# Fitting a minibinder to a Gordonia AbiEii/AbiGii family protein

The surface covered by this binder is built from helices and their neighboring loops, mixing nonpolar side chains with polar and charged ones. It belongs to the target, a nucleotidyl transferase AbiEii/AbiGii toxin family protein from Gordonia.

Target sequence, possibly a single domain: MAYASEEAFRAGLKARLSAEARTSRFSRDELAQTVTLQLFLARLFRSPDADQWILTGGTALQFRAPTQARPTADADLATRLDAEHMQHSLRQAAHPGPGDFGEFDITITATRSPGLFAGRIRYNIAGQRFSDATLDLATHREMLLPPNQCELH

Starting minibinder, 89 residues: MSEEFKKQLKRVKDELEEFKEESKKMSIGEAVILLTIIFFGYLRLVEIAYEEKDEESEKVLKELYNEIKEAVKKNDKVGISFDLFFEKH

Here is the predicted structure of the unmutated complex.
Amino acid sequence: MAYASEEAFRAGLKARLSAEARTSRFSRDELAQTVTLQLFLARLFRSPDADQWILTGGTALQFRAPTQARPTADADLATRLDAEHMQHSLRQAAHPGPGDFGEFDITITATRSPGLFAGRIRYNIAGQRFSDATLDLATHREMLLPPNQCELH
Amino acid sequence: MSEEFKKQLKRVKDELEEFKEESKKMSIGEAVILLTIIFFGYLRLVEIAYEEKDEESEKVLKELYNEIKEAVKKNDKVGISFDLFFEKH
């Protein structure tokens, strides 16, 4: 159902997550982190630079291993972009499209390894922090594989 | 199937039908939220079936998994961002 305002969206989201948490072994905060990560990824893979990115391995919500499943709070991403253009690309995904709500605040930090960065995405709805998640970012990757391929061997 | 499993299954199937019927009209945020809730509901069902060791529940879960996977693949808002949630066949 479409929400009339950003405040209504925030309230609806909180209510849905609270209801789900009542029957889940995961906390409301863990559910919120998963939503935050998945929303950012959805915006990135619909952005103008989507074909420059691959969602690679990493922690994900497991569908068939019930006692081993963990909510994901991070994602591994690879891009052929250099560090400057990678940052620009991520910030393009920070903004909502038509009919969508909430803004991401993104912090990117270099690691000790060249071309590898840590990202923190913070989701704000109606001017209030909702939750955050992390990204592991690899730049300058040769894209010899088809884009968006997540085949695990 | 236990009554707890049946109750949770109905909830997840109702949510999945809402996603399938309404996702074209949903914002990206709404679609992501509903699909994430469906995934967590599915995990709860797997937990129940594991505790009960029920073959019928396991068969139902395999069918539900495939139904969710197909619904996600067909959705242009969320498909790629949820790919890591599915095991490669």

All structures here are computed, and each outcome reflects a predicted assessment of the interface, not a measured affinity. Every design makes one or more replacements in the working design, meaning the best binder so far, and is compared with it.

## The target's helical face and adjoining loops

The backbone of binder loop residue Asp76 hydrogen-bonds to target Arg46. What does p.Asp76Glu do?

Prediction: The design performs about the same, and the starting binder stays. Glu76 keeps the bond, as is reasonable for a contact made through the backbone.

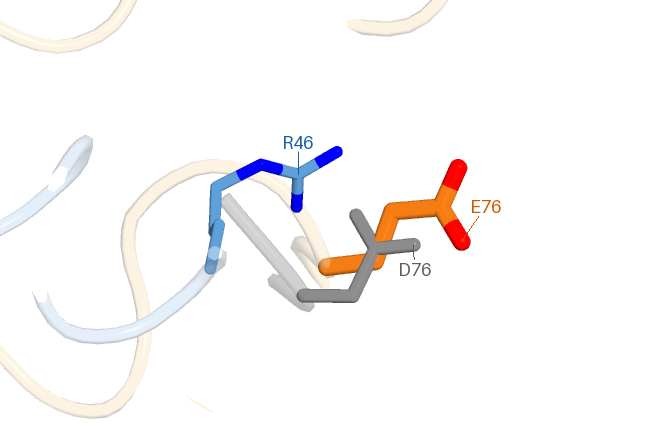
The p.Asp76Glu replacement beside target Arg46, with the old side chain gray, the new one orange and target residues blue. Dashes in these pictures mark polar contacts in a single prediction; the description keeps to bonds found in a majority of the models.

Phe40, in binder helix 2, lies against target Glu20, Phe26, Leu31, Thr34 and Pro71. How does p.Phe40Leu fare?

Prediction: It draws level in silico and is not kept. Leu40 retains target Leu31 and Thr34 and reaches Leu61, suggesting that a smaller nonpolar side chain can serve here.

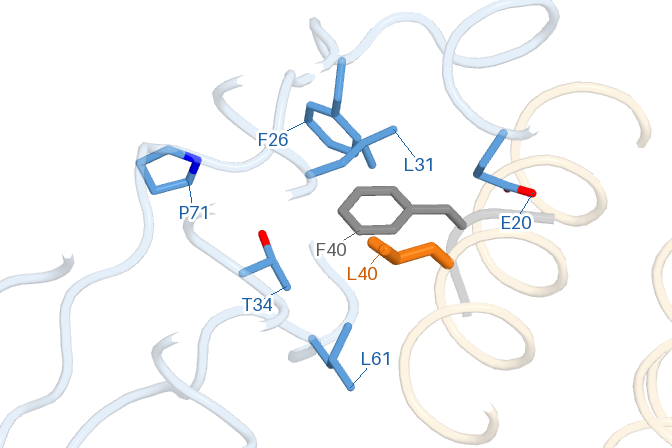
The p.Phe40Leu replacement among target Glu20, Phe26, Leu31, Thr34, Leu61 and Pro71.

Binder Arg44 grazes target Thr23, Val46 meets target Pro66, Ser81 rests on target Leu41 and Ala42, and Phe85 contacts target Gln38, Leu61 and Thr72. What follows from p.Arg44His, p.Val46Ala, p.Ser81Glu and p.Phe85Tyr together?

Prediction: This is a poorer predicted binder and is dropped. In a shifted pose, His44 hydrogen-bonds to the target Thr23 backbone and Tyr85 to target Gln38, while Ala46 keeps its contact. Glu81 loses the serine's packing. A charge may suit that nonpolar spot badly, though no replacement is isolated.

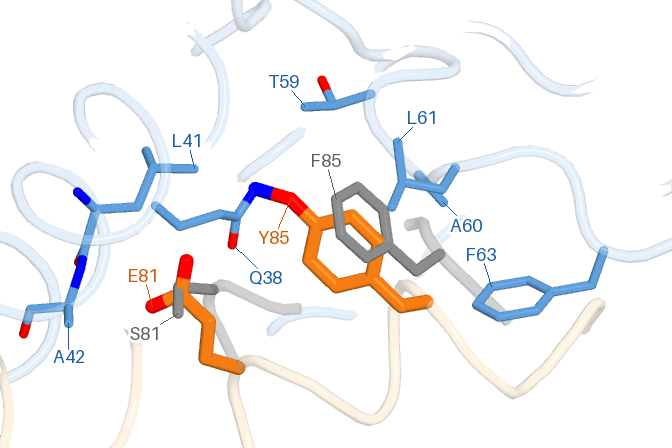
The p.Phe85Tyr and p.Ser81Glu replacements near target Gln38, Leu41, Ala42, Leu61 and Phe63.

In binder helix 2, Ile37 leans on target Arg16 and Tyr42 on target Phe63, while Asp83 in helix 4 has no steady partner. What is the effect of p.Ile37Arg, p.Tyr42Met and p.Asp83Val?

Prediction: The set is expected to reduce affinity greatly and is discarded. The pose shifts, Arg37 sits near the likewise positive target Arg16, and Met42 gives up the aromatic contact. Repulsion and lost packing could both contribute.

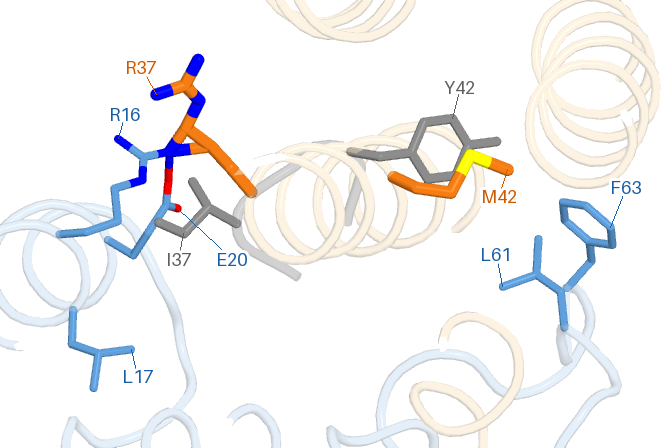
The p.Ile37Arg and p.Tyr42Met replacements with target Arg16, Leu17, Glu20, Leu61 and Phe63.

Binder Ser27 touches target Asp100, which also hydrogen-bonds to the backbone of binder Gly29. Binder Phe40 occupies the target patch around Leu31. How do p.Ser27Asn, p.Gly29Arg and p.Phe40Leu perform?

Prediction: The design comes out behind and is set aside. The binder shifts, Asn27 only brushes target Gly99, and Arg29 reaches target Phe9, Phe101 and the Gly99 backbone. Since Leu40 alone is neutral, disruption around target Asp100 is the likelier cause.

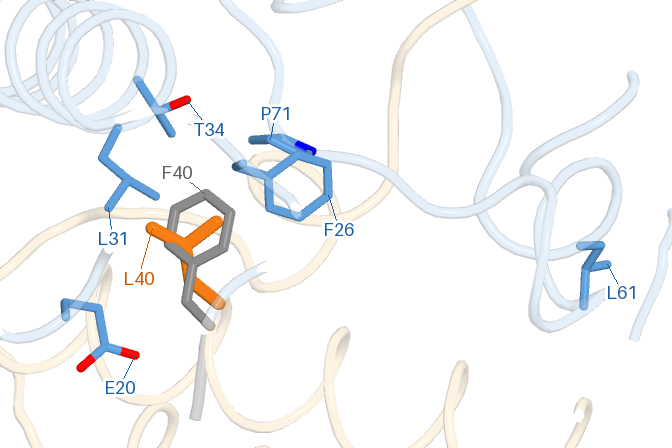
The p.Phe40Leu replacement with target Glu20, Phe26, Leu31, Thr34, Leu61 and Pro71.

Phe85, in binder helix 4, nestles against target Gln38, Leu61 and Thr72. What happens with p.Phe85Arg?

Prediction: The replacement is predicted to destabilize the complex, so Phe85 stays. The pose moves, Arg85 merely skims target Leu61, Gln62 and Phe63, and binder Leu84 leaves target Leu55. A flexible, charged chain apparently cannot reproduce the ring's packing.

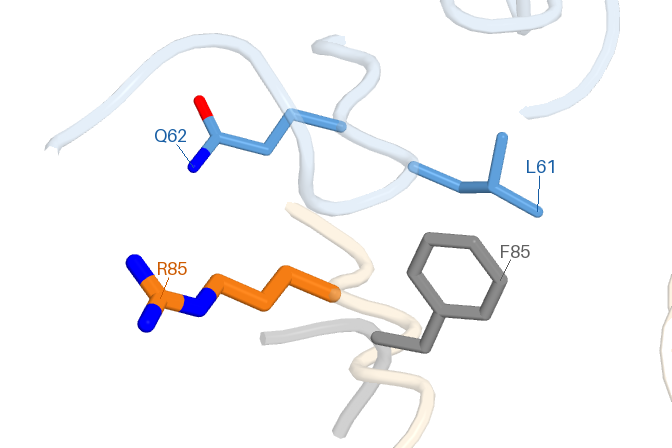
The p.Phe85Arg replacement near target Leu61 and Gln62, with the old binder overlaid on the new pose.

## Around target Glu20 and along binder helix 2

Gly41, in binder helix 2, makes only faint contact with target Glu20. How does p.Gly41Glu compare?

Prediction: It outperforms the starting binder in silico and becomes the working design. Glu41 packs against target Glu20 despite their shared negative charge, and binder Ser27 gains a hydrogen bond to target Asp100. Filling space or steadying the helix by removing glycine may outweigh the repulsion.

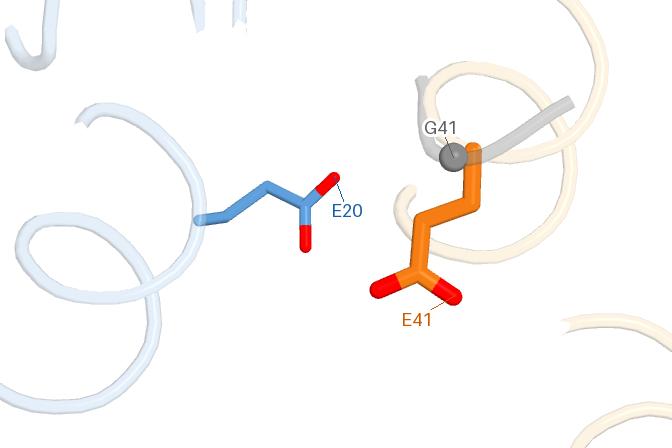
The p.Gly41Glu replacement beside target Glu20.

Binder Arg11 forms a salt bridge with target Glu20, Tyr42 meets target Phe63, and the Asp76 backbone bonds to target Arg46. What comes of p.Arg11Gln, p.Tyr42Phe and p.Asp76Glu?

Prediction: Expected affinity is about the same, and none is carried forward. Gln11 loses the salt bridge, while Phe42 and Glu76 preserve their contacts. Neither that bridge nor the tyrosine hydroxyl seems essential.

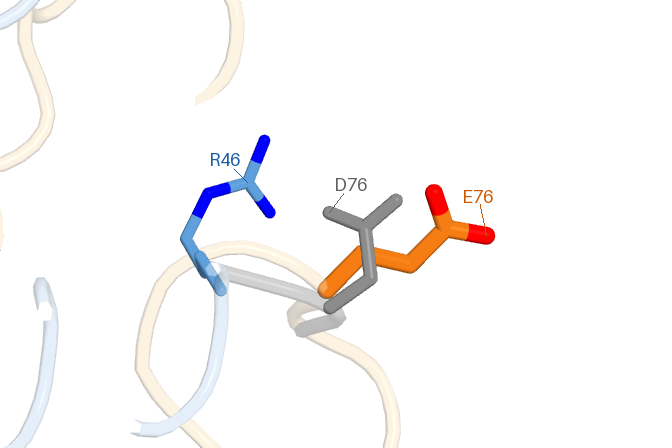
The p.Asp76Glu replacement next to target Arg46.

Binder Glu30 lightly touches target Ala2 and Tyr3, Phe40 sits against target Phe26, Leu31, Thr34 and Pro71, and Arg44 grazes target Thr23. Where do p.Glu30Lys, p.Phe40Arg and p.Arg44Met lead?

Prediction: The design underperforms by a wide margin in silico and is dropped. It adopts a different pose, with Lys30 near positive target Arg16 and Met44 on target Arg25 and Phe26. Arg40 hydrogen-bonds to target Thr34 and forms a salt bridge with the target's own Glu30. The new charges may be incompatible with the earlier fit, but their effects cannot be separated.

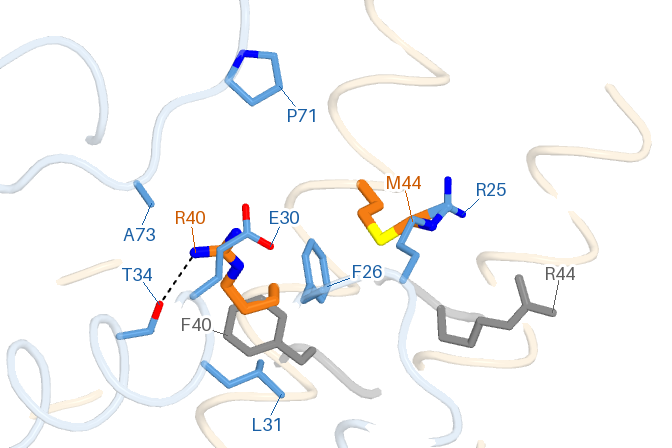
The p.Phe40Arg and p.Arg44Met replacements among target Arg25, Phe26, Glu30, Leu31, Thr34 and Pro71.

Binder Ile28, Phe39 and Val46 contact target Arg46, Phe63 and Pro66 respectively, and binder loop residue Ser81 meets target Leu41 and Ala42. What do p.Ile28Ala, p.Phe39Gln, p.Val46Ala and p.Ser81Val do?

Prediction: Together they are expected to enhance affinity, and all enter the working design. Both alanines keep their partners. Gln39 still touches target Phe63 and adds hydrogen bonds to target Gln38 and the Leu61 backbone, while Val81 settles against target Phe45. The new bonds and nonpolar packing are plausible contributors, although credit belongs to the set.

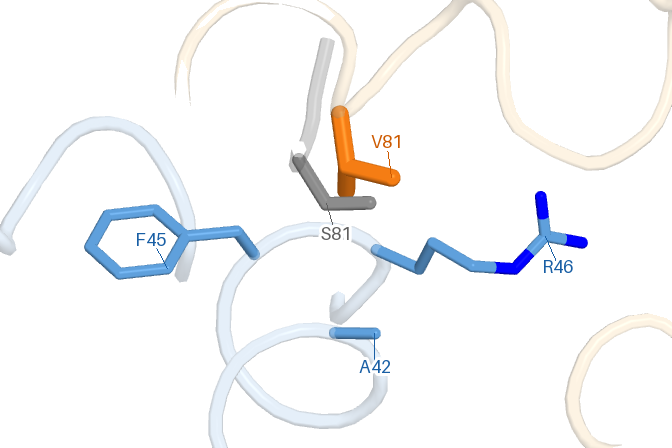
The p.Ser81Val replacement near target Ala42, Phe45 and Arg46, with the old binder overlaid on the new pose.

## The target's Arg64 loop and amino terminus

Glu87, in the binder's tail, just reaches target Gln62 and Arg64. Does p.Glu87Gly change the picture?

Prediction: The result is roughly a tie, and Glu87 stays. Gly87 remains at the fringe of target Arg64, and binder His89 loses its contacts with target Leu55, suggesting that the tail contributes little.

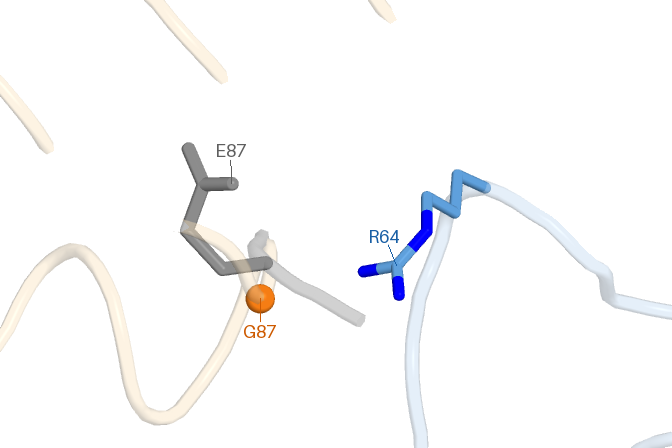
The p.Glu87Gly replacement beside target Arg64.

Binder Ile33 lies against target Phe9, Leu13 and Val35, Glu41 against target Glu20, and Glu87 near target Gln62 and Arg64. How do p.Ile33Val, p.Glu41Ser and p.Glu87Gly fare?

Prediction: This better predicted binder becomes the working design. Val33 contacts target Met1, Leu13 and Val35, Ser41 hydrogen-bonds to target Glu20, and Gly87 stays peripheral. Exchanging repulsion for a hydrogen bond is an appealing explanation, but the serine is not tested alone.

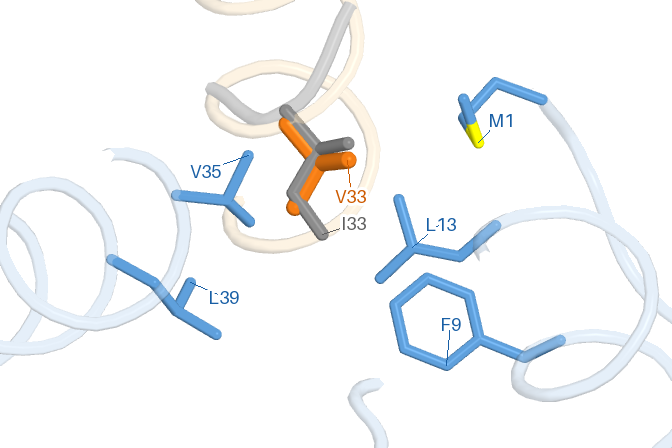
The p.Ile33Val replacement among target Met1, Phe9, Leu13, Val35 and Leu39.

Binder loop residue Met26 rests on target Met1 and Ala2. What is the effect of p.Met26Phe?

Prediction: Computed binding hardly changes, so Met26 remains. Phe26 touches the same pair, which may accept either kind of large nonpolar side chain.

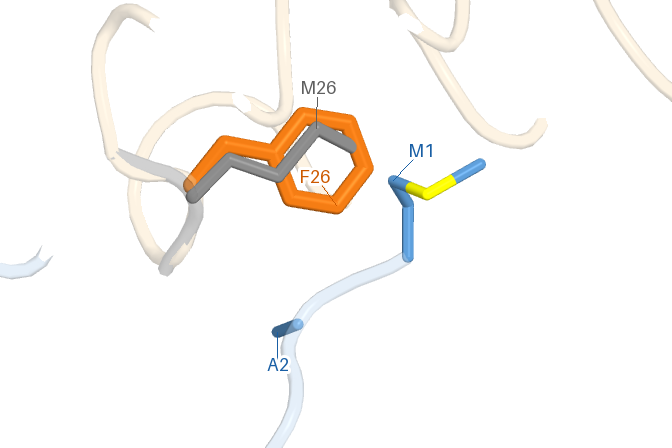
The p.Met26Phe replacement with target Met1 and Ala2.

## Target Arg46, Phe63 and the interface rim

Binder Glu58 in helix 3 and Asn75 in a loop lack steady target contacts, while Ile80 touches target Arg46. What follows from p.Glu58Lys, p.Asn75Ser and p.Ile80Pro?

Prediction: The design is on a par with the working design and is not adopted. None of the new residues holds a steady contact, so the isoleucine's packing appears dispensable.

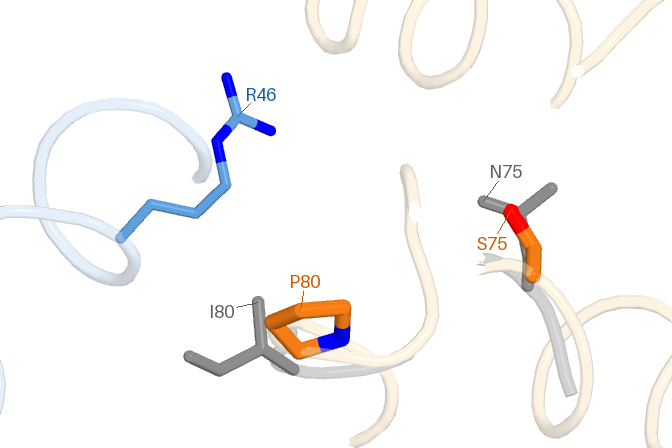
The p.Ile80Pro and p.Asn75Ser replacements with target Arg46.

Ile68, in binder helix 3, contacts target Phe63. How does p.Ile68Leu perform?

Prediction: The two are about even in silico, and Ile68 stays. Leu68 meets the same ring, probably because its size and nonpolar character are so similar.

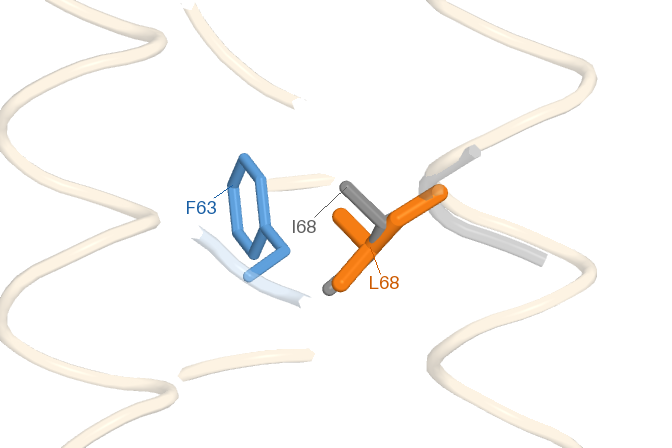
The p.Ile68Leu replacement beside target Phe63.

In binder helix 1, Gln8 brushes target Thr23, and Arg11 bonds to target Glu20 and the Ala19 backbone. Binder Ile38 touches target Phe63. What happens with p.Gln8His, p.Arg11Ala and p.Ile38Leu?

Prediction: Modelled affinity holds steady, and the working design is unchanged. His8 packs against target Thr23, while Ala11 and Leu38 have no lasting contacts. The salt bridge again looks optional, though compensation is possible.

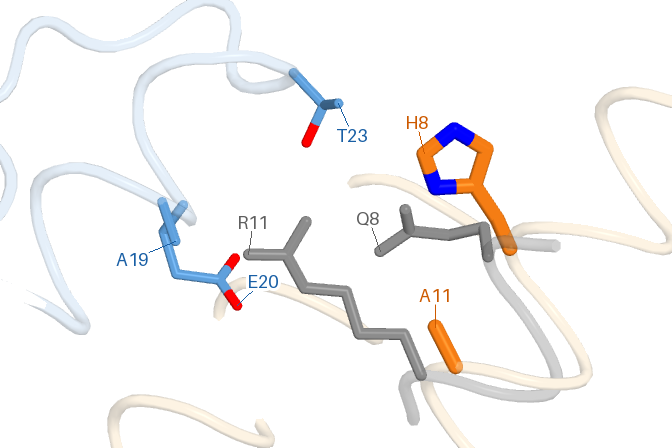
The p.Arg11Ala and p.Gln8His replacements near target Ala19, Glu20 and Thr23.

Leu43, in binder helix 2, sits among target Phe26, Pro66 and Ala69. What does p.Leu43Gln do?

Prediction: It makes no clear difference and is not retained. Of those partners Gln43 keeps only Pro66, so the site seems to tolerate a polar side chain of similar size.

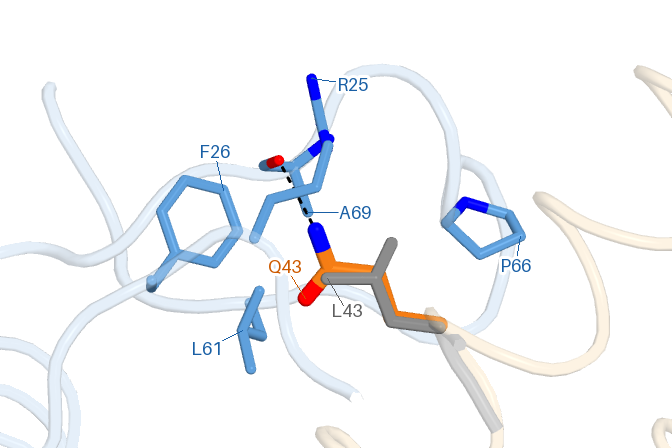
The p.Leu43Gln replacement among target Arg25, Phe26, Leu61, Pro66 and Ala69.

Binder Leu35 and Phe86 both touch target Phe63, Leu43 meets target Phe26, Pro66 and Ala69, and Val81 covers target Ala42 and Phe45. How do p.Leu35Glu, p.Leu43Ser, p.Val81Ala and p.Phe86Ile compare?

Prediction: The design comes out behind in the prediction and is not kept. Ile86 preserves its contact, but Glu35 has no steady partner, and Ser43 and Ala81 scarcely reach target Pro66 and Ala42 respectively. Thinner nonpolar packing across several sites is the likely cost.

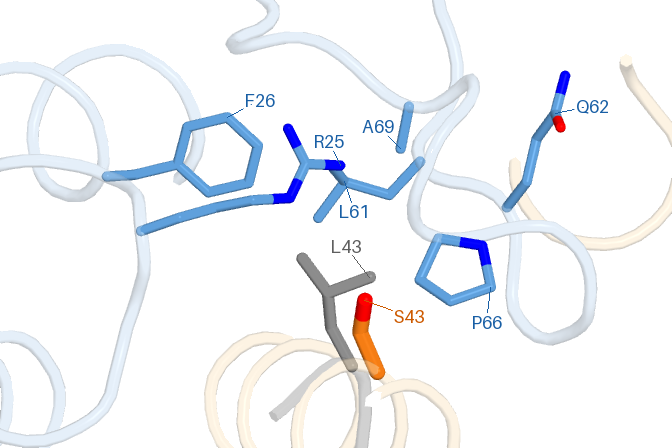
The p.Leu43Ser replacement among target Arg25, Phe26, Leu61, Gln62, Pro66 and Ala69.

## The whole interface

The best design carries p.Ile28Ala, p.Ile33Val, p.Phe39Gln, p.Gly41Ser, p.Val46Ala, p.Ser81Val and p.Glu87Gly relative to the start. It far outperforms the starting binder in silico, and its interface is predicted with confidence.

Its sequence: MSEEFKKQLKRVKDELEEFKEESKKMSAGEAVVLLTIIQFSYLRLAEIAYEEKDEESEKVLKELYNEIKEAVKKNDKVGIVFDLFFGKH

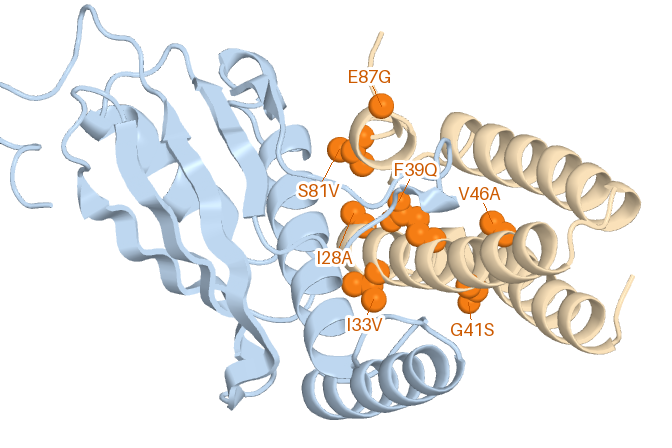
The whole final complex, with the target pale blue, the binder pale orange and side chains that differ from the start as orange spheres.

The predictions favor a largely nonpolar face on binder helix 2, with Val33 against target Leu13 and Val35, and phenylalanine or leucine at position 40 against target Leu31 and Thr34. Binder Leu35, Tyr42, Phe85 and Phe86 gather around target Phe63, while binder Val81 covers target Ala42 and Phe45.

They also favor neutral hydrogen-bonding side chains where the target offers partners: binder Gln39 for target Gln38 and the Leu61 backbone, Ser41 for target Glu20, and Ser27 for target Asp100. Support for these residues, and for Val33 and Val81, comes from combined replacements. Binder positions 11, 26, 68, 76, 80 and 87 tolerate the alternatives tried.

The predictions disfavor arginine at binder position 85. With less certainty about individual causes, they also argue against charges at binder positions 29, 35, 40 and 81, positive side chains at 30 or 37 near target Arg16, and trimming several nonpolar contacts until they no longer reach the target.